Reading a minibinder interface through its mutations

The target is a DUF3800 domain-containing protein from Corynebacterium diphtheriae, and the sequence shown may be just one domain of it. All structures here are computer models, and every effect on binding is predicted from them rather than measured.

Target sequence: MLLHAFIDESEYRDKYFILSALIVEDDKLKQLNSDLKALLSDYCRGDTNVAPTYELHGYDLLQQKGDWKNIRMNIAASIYKRALGVINQHGAAIYFETIDREAQRQRYQRVYNHRSMAIGYILERVNEYAEEHGNIANAYLDDHYTAPEGRKEFIEYRDKGTFGYKSSKLVNIKKMEFYDSKSLFGLQASDLCCYIYQRNLCATDASPRAQQLQDKLWSIFAELRSSGQSRIWP

Starting design, a minibinder of 77 residues: MTLREFFERFAELGGEELPPVDFDNVTVRPILMRSGVLLAFLKDRETGETEVFELEGVDPEKIEKLMDEFEEYIRSR

Here is the predicted structure of the unmutated complex.
């Protein structure tokens, strides 16, 4: 069976660099896409100023930026809740790999590239999941200015293996591709999970109402969250 | 028709086939999601602002709570 791993990143100041990998089985991906598209259509029909082409993006939804800048918070919060419900229903597993950059600076004289470390870790988790299920995975990342580095790193891992005690050549990952997140609901789904994970991990200055919403969102995908693992490095 | 009577009928029909209805300055637009979640979009016709209220299922107790929230919203407008 083919798996799809949608990888997204989130950062908190100079402290945390987080990668998420949302794993979706091939026979569930079409339904995930259809349900998220239908969700946007439902809210559009509600005379909310939401367009069916809007990008689901956690920061933009909760901070009322980009596509969401003129959307009332009550509407944006409702969309986030319903979207996480769809993701929780259809996702197979989710992994989070976090680099604590402050801990790195305190522990090491020379600080390793945190992005390179996190990519290696998250690809190991995707590969392990695929191997355990007798499956092959495709990895999808946002087509970001760091995409050339990511491609190079994947090639190096396939050739020489990942670093560490249980090095892996990632043989259960068929390929790694880069896309504009606007074109793939899977990347948008991973973003929604990653952003709430970041909010849950970090001490923030959120108002009591904002904190209540973040706690609600965290609870909605609890089943999916328990299906994988999260690690904070070092 | 009262707002309560509208939502009681909406609950009886499972949220289907009800057109938008006006109550005072508010237009209520019911939409049933594929998941079974009922969305009630309440648009204030004076400001053009829309608020959403969500009901998961058609349990009479949940509908009563929703009605209280709708009435409070309408009064605040």
């Amino acid at each position: 069976m083919l798996l799809h791993a949608f990888i997204d990143e989130s950062e908190y100041r100079d402290k945390y660099f987080i990668l998420s990998a949302l794993i979706v089985e091939d026979d569930k991906l079409k339904q995930l896409n259809s349900d998220l598209k239908a969700l946007l259509s439902d809210y559009c029909r509600g005379d909310t100023n939401v367009a069916p082409t809007y990008e689901l993006h956690g920061y933009d939804l909760l901070q009322q930026k980009g596509d969401w800048k003129n959307i009332r918070m009550n509407i944006a919060a409702s969309i986030y809740k319903r979207a996480l419900g769809v993701i929780n229903q259809h996702g197979a597993a989710i992994y989070f790999e976090t680099i604590d950059r402050e801990a790195q600076r305190q522990r090491y004289q020379r600080v390793y590239n945190h992005r390179s470390m996190a990519i290696g870790y998250i690809l190991e988790r995707v590969n392990e999941y695929a191997e355990e299920h007798g499956n092959i995975a495709n990895a999808y990342l946002d087509d970001h200015y760091t995409a050339p580095e990511g491609r190079k790193e994947f090639i190096e891992y396939r050739d020489k293996g990942t670093f560490g005690y249980k090095s892996s050549k990632l043989v259960n990952i068929k390929k790694m591709e880069f896309y504009d997140s606007k074109s793939l609901f899977g990347l948008q789904a991973s973003d929604l999970c990653c952003y709430i994970y970041q909010r849950n991990l970090c001490a923030t200055d959120a108002s009591p109402r904002a904190q209540q919403l973040q706690d609600k969102l965290w609870s909605i995908f609890a089943e999916l969250r328990s299906s994988g693992q999260s690690r904070i490095w070092p | 028709m009262t707002l309560r009577e509208f939502f009681e009928r909406f609950a009886e029909l499972g949220g289907e086939e009800l057109p938008p209805v006006d109550f005072d300055n508010v237009t209520v637009r019911p939409i049933l999601m594929r998941s079974g979640v009922l969305l009630a979009f309440l648009k204030d016709r004076e400001t053009g602002e829309t608020e959403v209220f969500e009901l998961e299922g058609v349990d009479p107790e949940k509908i009563e709570k929703l009605m209280d929230e709708f009435e409070e919203y309408i009064r605040s407008r």

The binder lays strands 2, 3 and 4 against a helical surface of the target and its neighbouring loops. In the middle, binder I31, M33, V37, L39, F41 and V52 cover a patch that includes target L39, D42, Y43, I75 and R82. Charged pairs surround it. Binder R34 meets target D35, and binder R29 and K43 meet target D47. Along strand 4 and the loop after it, binder E49 and E51 pair with target R72, E54 with target K81 and R82, and E56 with target R82.

Each step mutates the binder, starting from the best design so far, and is judged against that design.

1. V26P+R29T changes strand 2. V26 has no steady contact with the target, while R29 lies against target G46 and D47 and forms a salt bridge with the latter. With this pair, binding drops sharply, per the model. The variant cannot be placed on the target with confidence, so there are no new contacts to read. Proline lacks the backbone NH that strands use for pairing, and threonine has neither the reach nor the charge of arginine. Either could be responsible, and neither is kept.

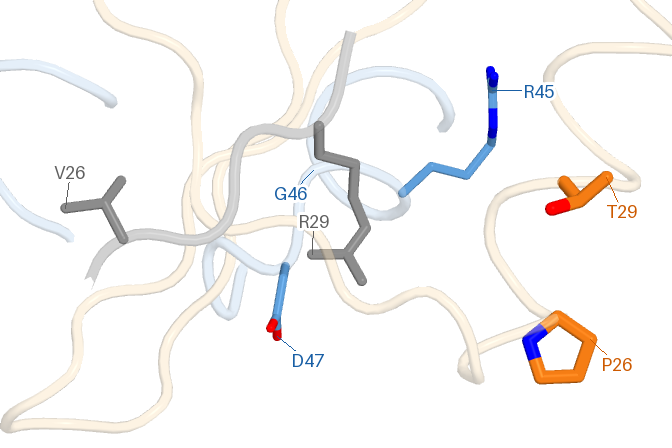
V26P+R29T laid onto the earlier design's pose near target R45, G46 and D47, with old side chains in gray, new ones in orange and target residues in blue. These views use one predicted model apiece and draw its polar contacts as dashes; the description keeps to bonds found in a majority of the models.

2. E49Q removes a charge from strand 4, where E49 rests against target R72 in a salt bridge. Following E49Q, the complex is predicted to be about equally stable. Q49 still touches the arginine and now hydrogen-bonds to it. A neutral amide of the same length seems an adequate substitute, perhaps because binder E51 also pairs with R72. The starting design remains the best so far.

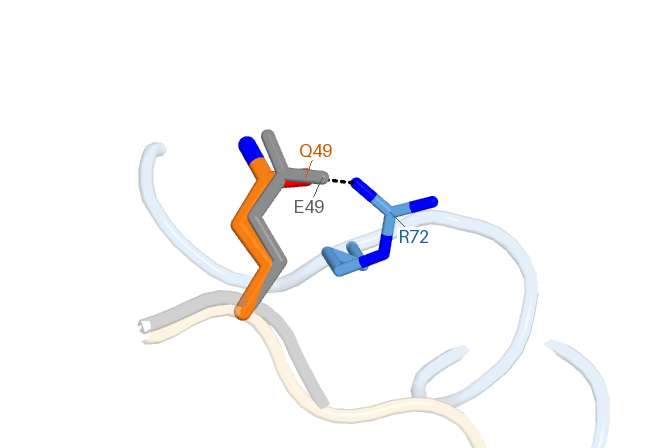
E49Q beside target R72.

3. A11L+M33Q combines a mutation in helix 1 with one in strand 2. A11 has no regular target contact, and M33 leans on target L39 and R82. On this prediction, the pair would make binding stronger. Q33 gives up the methionine's contacts and hydrogen-bonds to target D42, while binder F41 loses touch with target I75. L11 stays clear of the target. An amide is a natural partner for an aspartate, and the larger leucine may help the binder's own packing, but the credit cannot be divided. Both mutations are carried forward in the new best design so far.

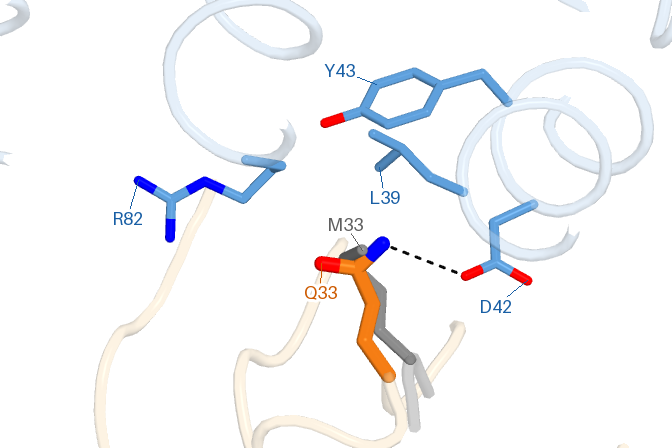
M33Q with target L39, D42, Y43 and R82.

4. E17I puts a branched hydrophobic residue in a binder loop. In the best design so far, E17 forms a salt bridge with target R45. Predicted binding under E17I is essentially preserved. I17 nestles against the same arginine, whose long side chain offers nonpolar surface as well as charge. The salt bridge therefore looks dispensable, but with no gain the mutation is not adopted.

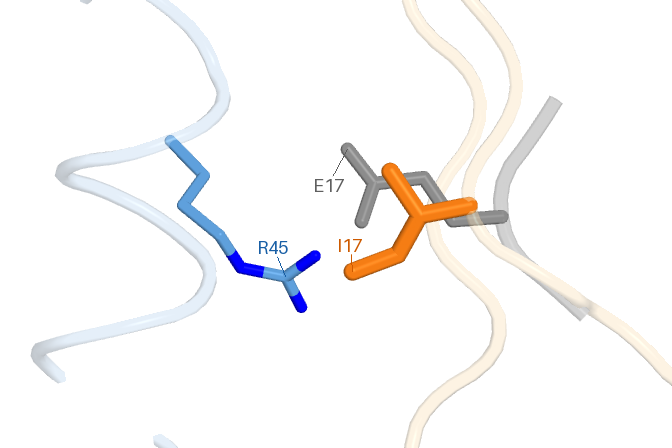
E17I beside target R45.

5. E17L+E54Q neutralizes two glutamates. E17 pairs with target R45. E54, on strand 4, touches and hydrogen-bonds to target S78 and forms salt bridges with target K81 and R82. With both replaced, modelled binding falls steeply. L17 only grazes R45, Q54 only grazes R82, and binder E51 loses its salt bridge to target R72. Since position 17 accepted isoleucine, suspicion falls on E54Q, as an amide cannot balance neighbouring positive charges the way a carboxylate can. That remains an inference, because E54Q is not tested alone. The pair is discarded.

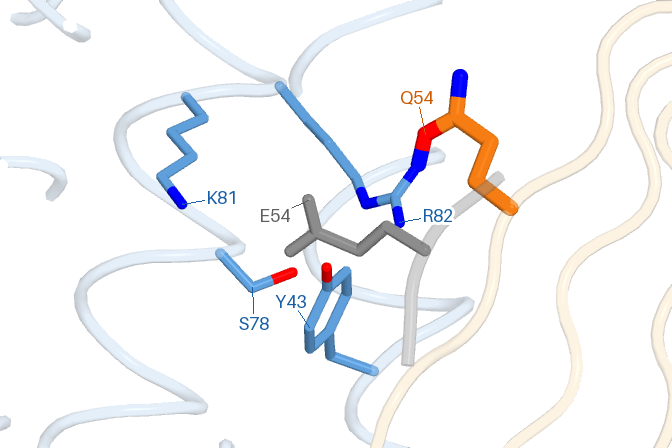
E54Q with target Y43, S78, K81 and R82.

6. L11I exchanges one isomer for another in helix 1, where L11 does not engage the target. Following L11I, the computed complex is about as stable as before. I11 also stays off the interface, and binder V37 loses its contact with target R82 at no evident cost. The position appears to accept either hydrophobic shape. L11 stays.

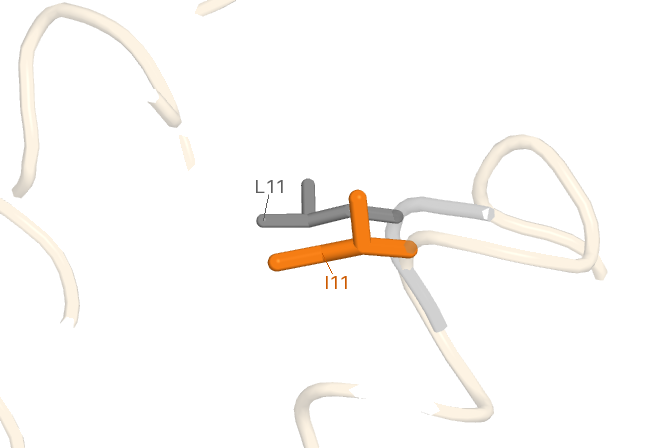
L11I, with no target residue close enough to be drawn.

7. V52D introduces a charge into strand 4. V52 sits against target N74 and I75, and its backbone hydrogen-bonds to N74. On this prediction, V52D would make binding much weaker. The new contacts look attractive: D52 hydrogen-bonds to target Y43 and S78, touches Y43 and I75, and forms a salt bridge with R82. However, the backbone bond to N74 is gone. So are the links from binder T50 to the backbone of target D47, from binder E17 to target R45 and from binder V37 to target R82. Probably the carboxylate pays heavily for shedding water beside I75 and shifts the strand as it finds polar partners. New hydrogen bonds need not repay the ones they displace, and V52 is retained.

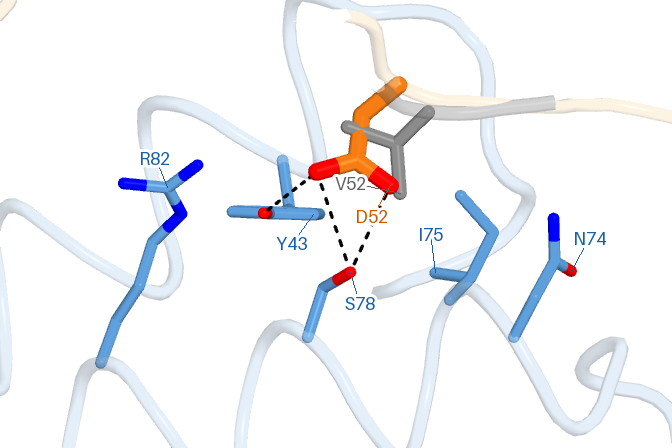
V52D among target Y43, N74, I75, S78 and R82.

8. V37A+V52D pairs that aspartate with a smaller residue on strand 3. V37 touches target R82, and V52 contacts target N74 and I75. Binding under this pair is predicted to be severely impaired. A37 makes no lasting contact with the target. D52 again hydrogen-bonds to target Y43 and S78 and lacks the bond to N74, this time with no salt bridge to R82. Binder T50 loses its hydrogen bonds to target D47 and R72, and binder E17 parts from target R45. V52D alone is enough for a loss of this order, so we learn only that V37A does not rescue it. Neither is kept.

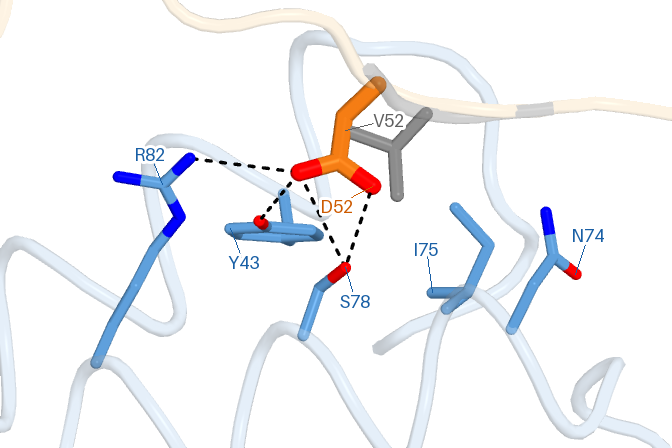
V52D in the V37A+V52D variant, with target Y43, N74, I75, S78 and R82.

9. E49K reverses the charge of the binder residue that forms a salt bridge with target R72. With lysine there, binding holds roughly steady, per the model. K49 still lies alongside the arginine, without the salt bridge. One might expect repulsion, but flexible side chains can hold their charged tips apart. Together with step 2, this suggests that charge matters little at position 49. The best design so far is unchanged.

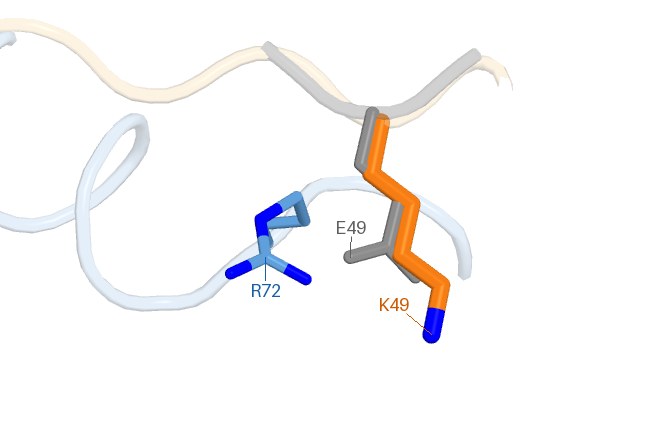
E49K beside target R72.

10. R29Y+K43R alters the binder residues that form salt bridges with target D47. Both also rest against it, and R29 touches target G46 as well. Following these mutations, the complex is predicted to be far less stable. Locally, little changes: Y29 contacts G46 and D47 and hydrogen-bonds to the aspartate, while R43 keeps the salt bridge. Farther off, binder F41 regains target I75, but binder V37, T50 and E51 lose touch with target R82, T48 and N74, respectively. The bulkier groups may alter how the sheet is seated, though the contacts do not really explain so large a loss. Both are rejected.

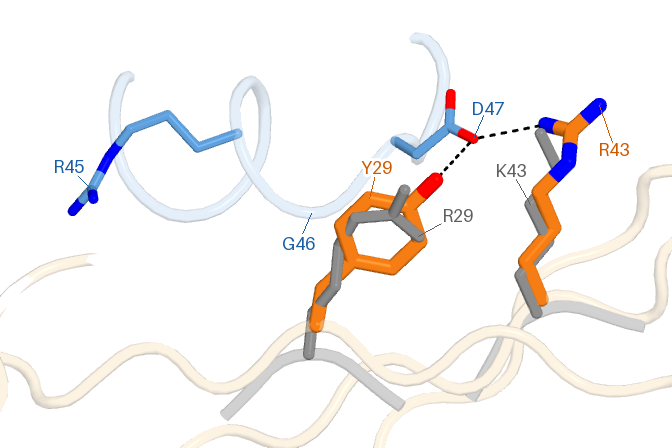
R29Y+K43R with target R45, G46 and D47.

11. V37I adds a carbon to the strand 3 side chain that touches target R82. On this prediction, binding would be about the same. I37 makes the same contact. Both residues are beta-branched and suit a strand, and the extra bulk apparently finds nothing useful to fill. V37 stays.

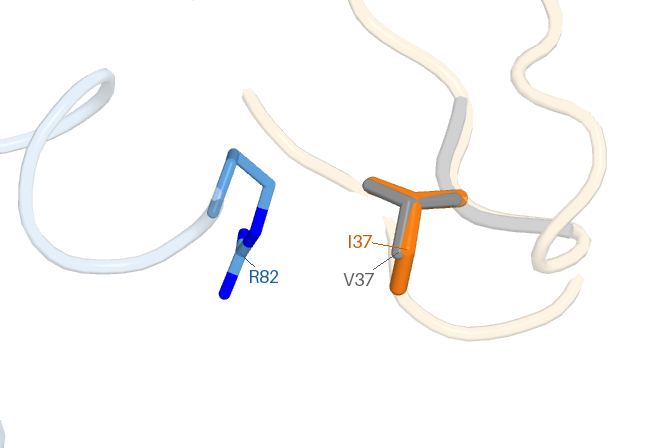
V37I beside target R82.

12. E17Y places an aromatic ring at the loop position that pairs with target R45. Binding under E17Y is expected to be preserved. Y17 has no persistent contact with the target, so the salt bridge is lost with nothing in its place. This is firmer evidence than step 4 that position 17 contributes little. The mutation is not carried forward.

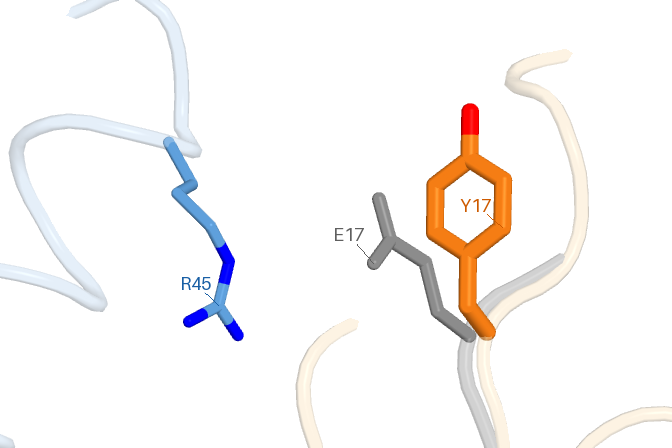
E17Y near target R45.

13. E49Q returns, now in the design carrying A11L+M33Q, where E49 still forms its salt bridge with target R72. Modelled binding holds about level. As in step 2, Q49 touches R72 and hydrogen-bonds to it, so the tolerance appears in both backgrounds. E49 is retained.

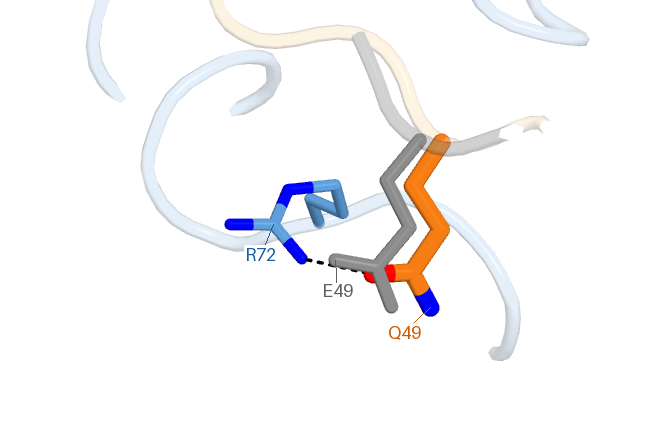
E49Q with target R72, in the A11L+M33Q background.

14. E51Y+V52L enlarges adjacent residues on strand 4. E51 forms a salt bridge with target R72 and touches target N74, while V52 contacts target N74 and I75. Following this pair, the predicted complex is less stable, though the loss is smaller than with V52D. Y51 keeps the contact with N74 but has no salt bridge. L52 keeps the backbone bond to N74 and still meets I75, but no longer nestles against N74, and binder T50 slips away from target T48. The lost charge, a poorer fit for leucine, or both could be the cause. Neither mutation is adopted.

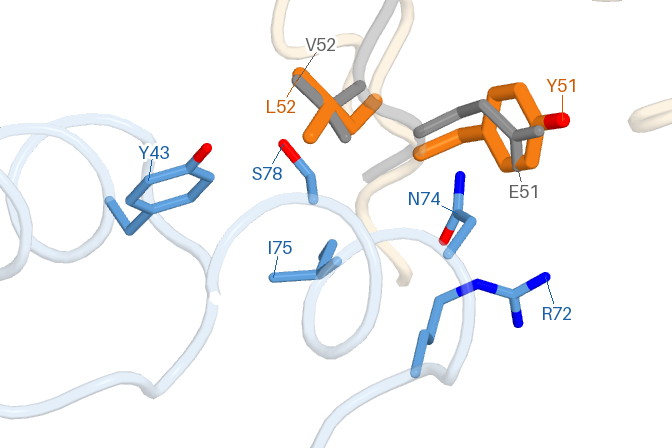
E51Y+V52L with target Y43, R72, N74, I75 and S78.

15. L38V shortens a strand 3 residue that has no steady contact with the target. On this prediction, L38V would make binding stronger. V38 does not engage the target either. The visible change is at binder R29, which leaves target G46 and D47, giving up its salt bridge, and hydrogen-bonds to the backbone of target R45. Valine favors strands and may settle the sheet in a better shape, but the contacts alone do not explain the gain. L38V is kept.

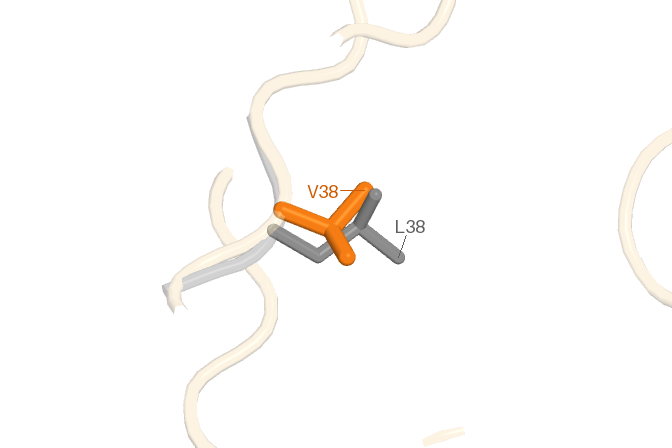
L38V, with no target residue near enough to be drawn.

The best design overall is A11L+M33Q+L38V. It is predicted to bind better than the starting design, and its modelled interface is confident.

Final design: MTLREFFERFLELGGEELPPVDFDNVTVRPILQRSGVVLAFLKDRETGETEVFELEGVDPEKIEKLMDEFEEYIRSR

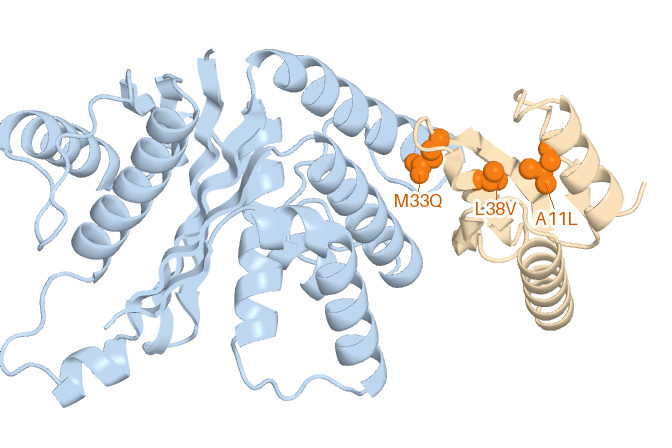
The whole final complex, with the target in pale blue, the binder in pale orange and the side chains that differ from the start as orange spheres.

What does this target want from a binder? The predictions favor a nonpolar centre with well-placed polar groups around it. The clearest case is binder position 52, where a compact valine fits against target N74 and I75 and the backbone bonds to N74. Binder I31, L39 and F41 cover the surface around target D42, Y43 and G46, and binder R34 pairs with target D35, though none of these is tested by mutation.

On the polar side, the predictions favor keeping glutamate at binder position 54, facing target K81 and R82, and perhaps at 51, facing target R72. They also favor binder R29 and K43 by the target's R45 to D47 stretch, and Q33 opposite target D42. All of this evidence comes from paired mutations. Away from the interface, they favor valine at binder position 38 and accept leucine or isoleucine at 11. Binder positions 17 and 49 are permissive despite their salt bridges, and 37 takes valine or isoleucine.

The predictions argue most directly against aspartate at binder position 52, however many polar partners it finds. They also disfavor the combinations that put proline into strand 2, remove the charge at 54, or add bulk at 29 and 43 or at 51 and 52.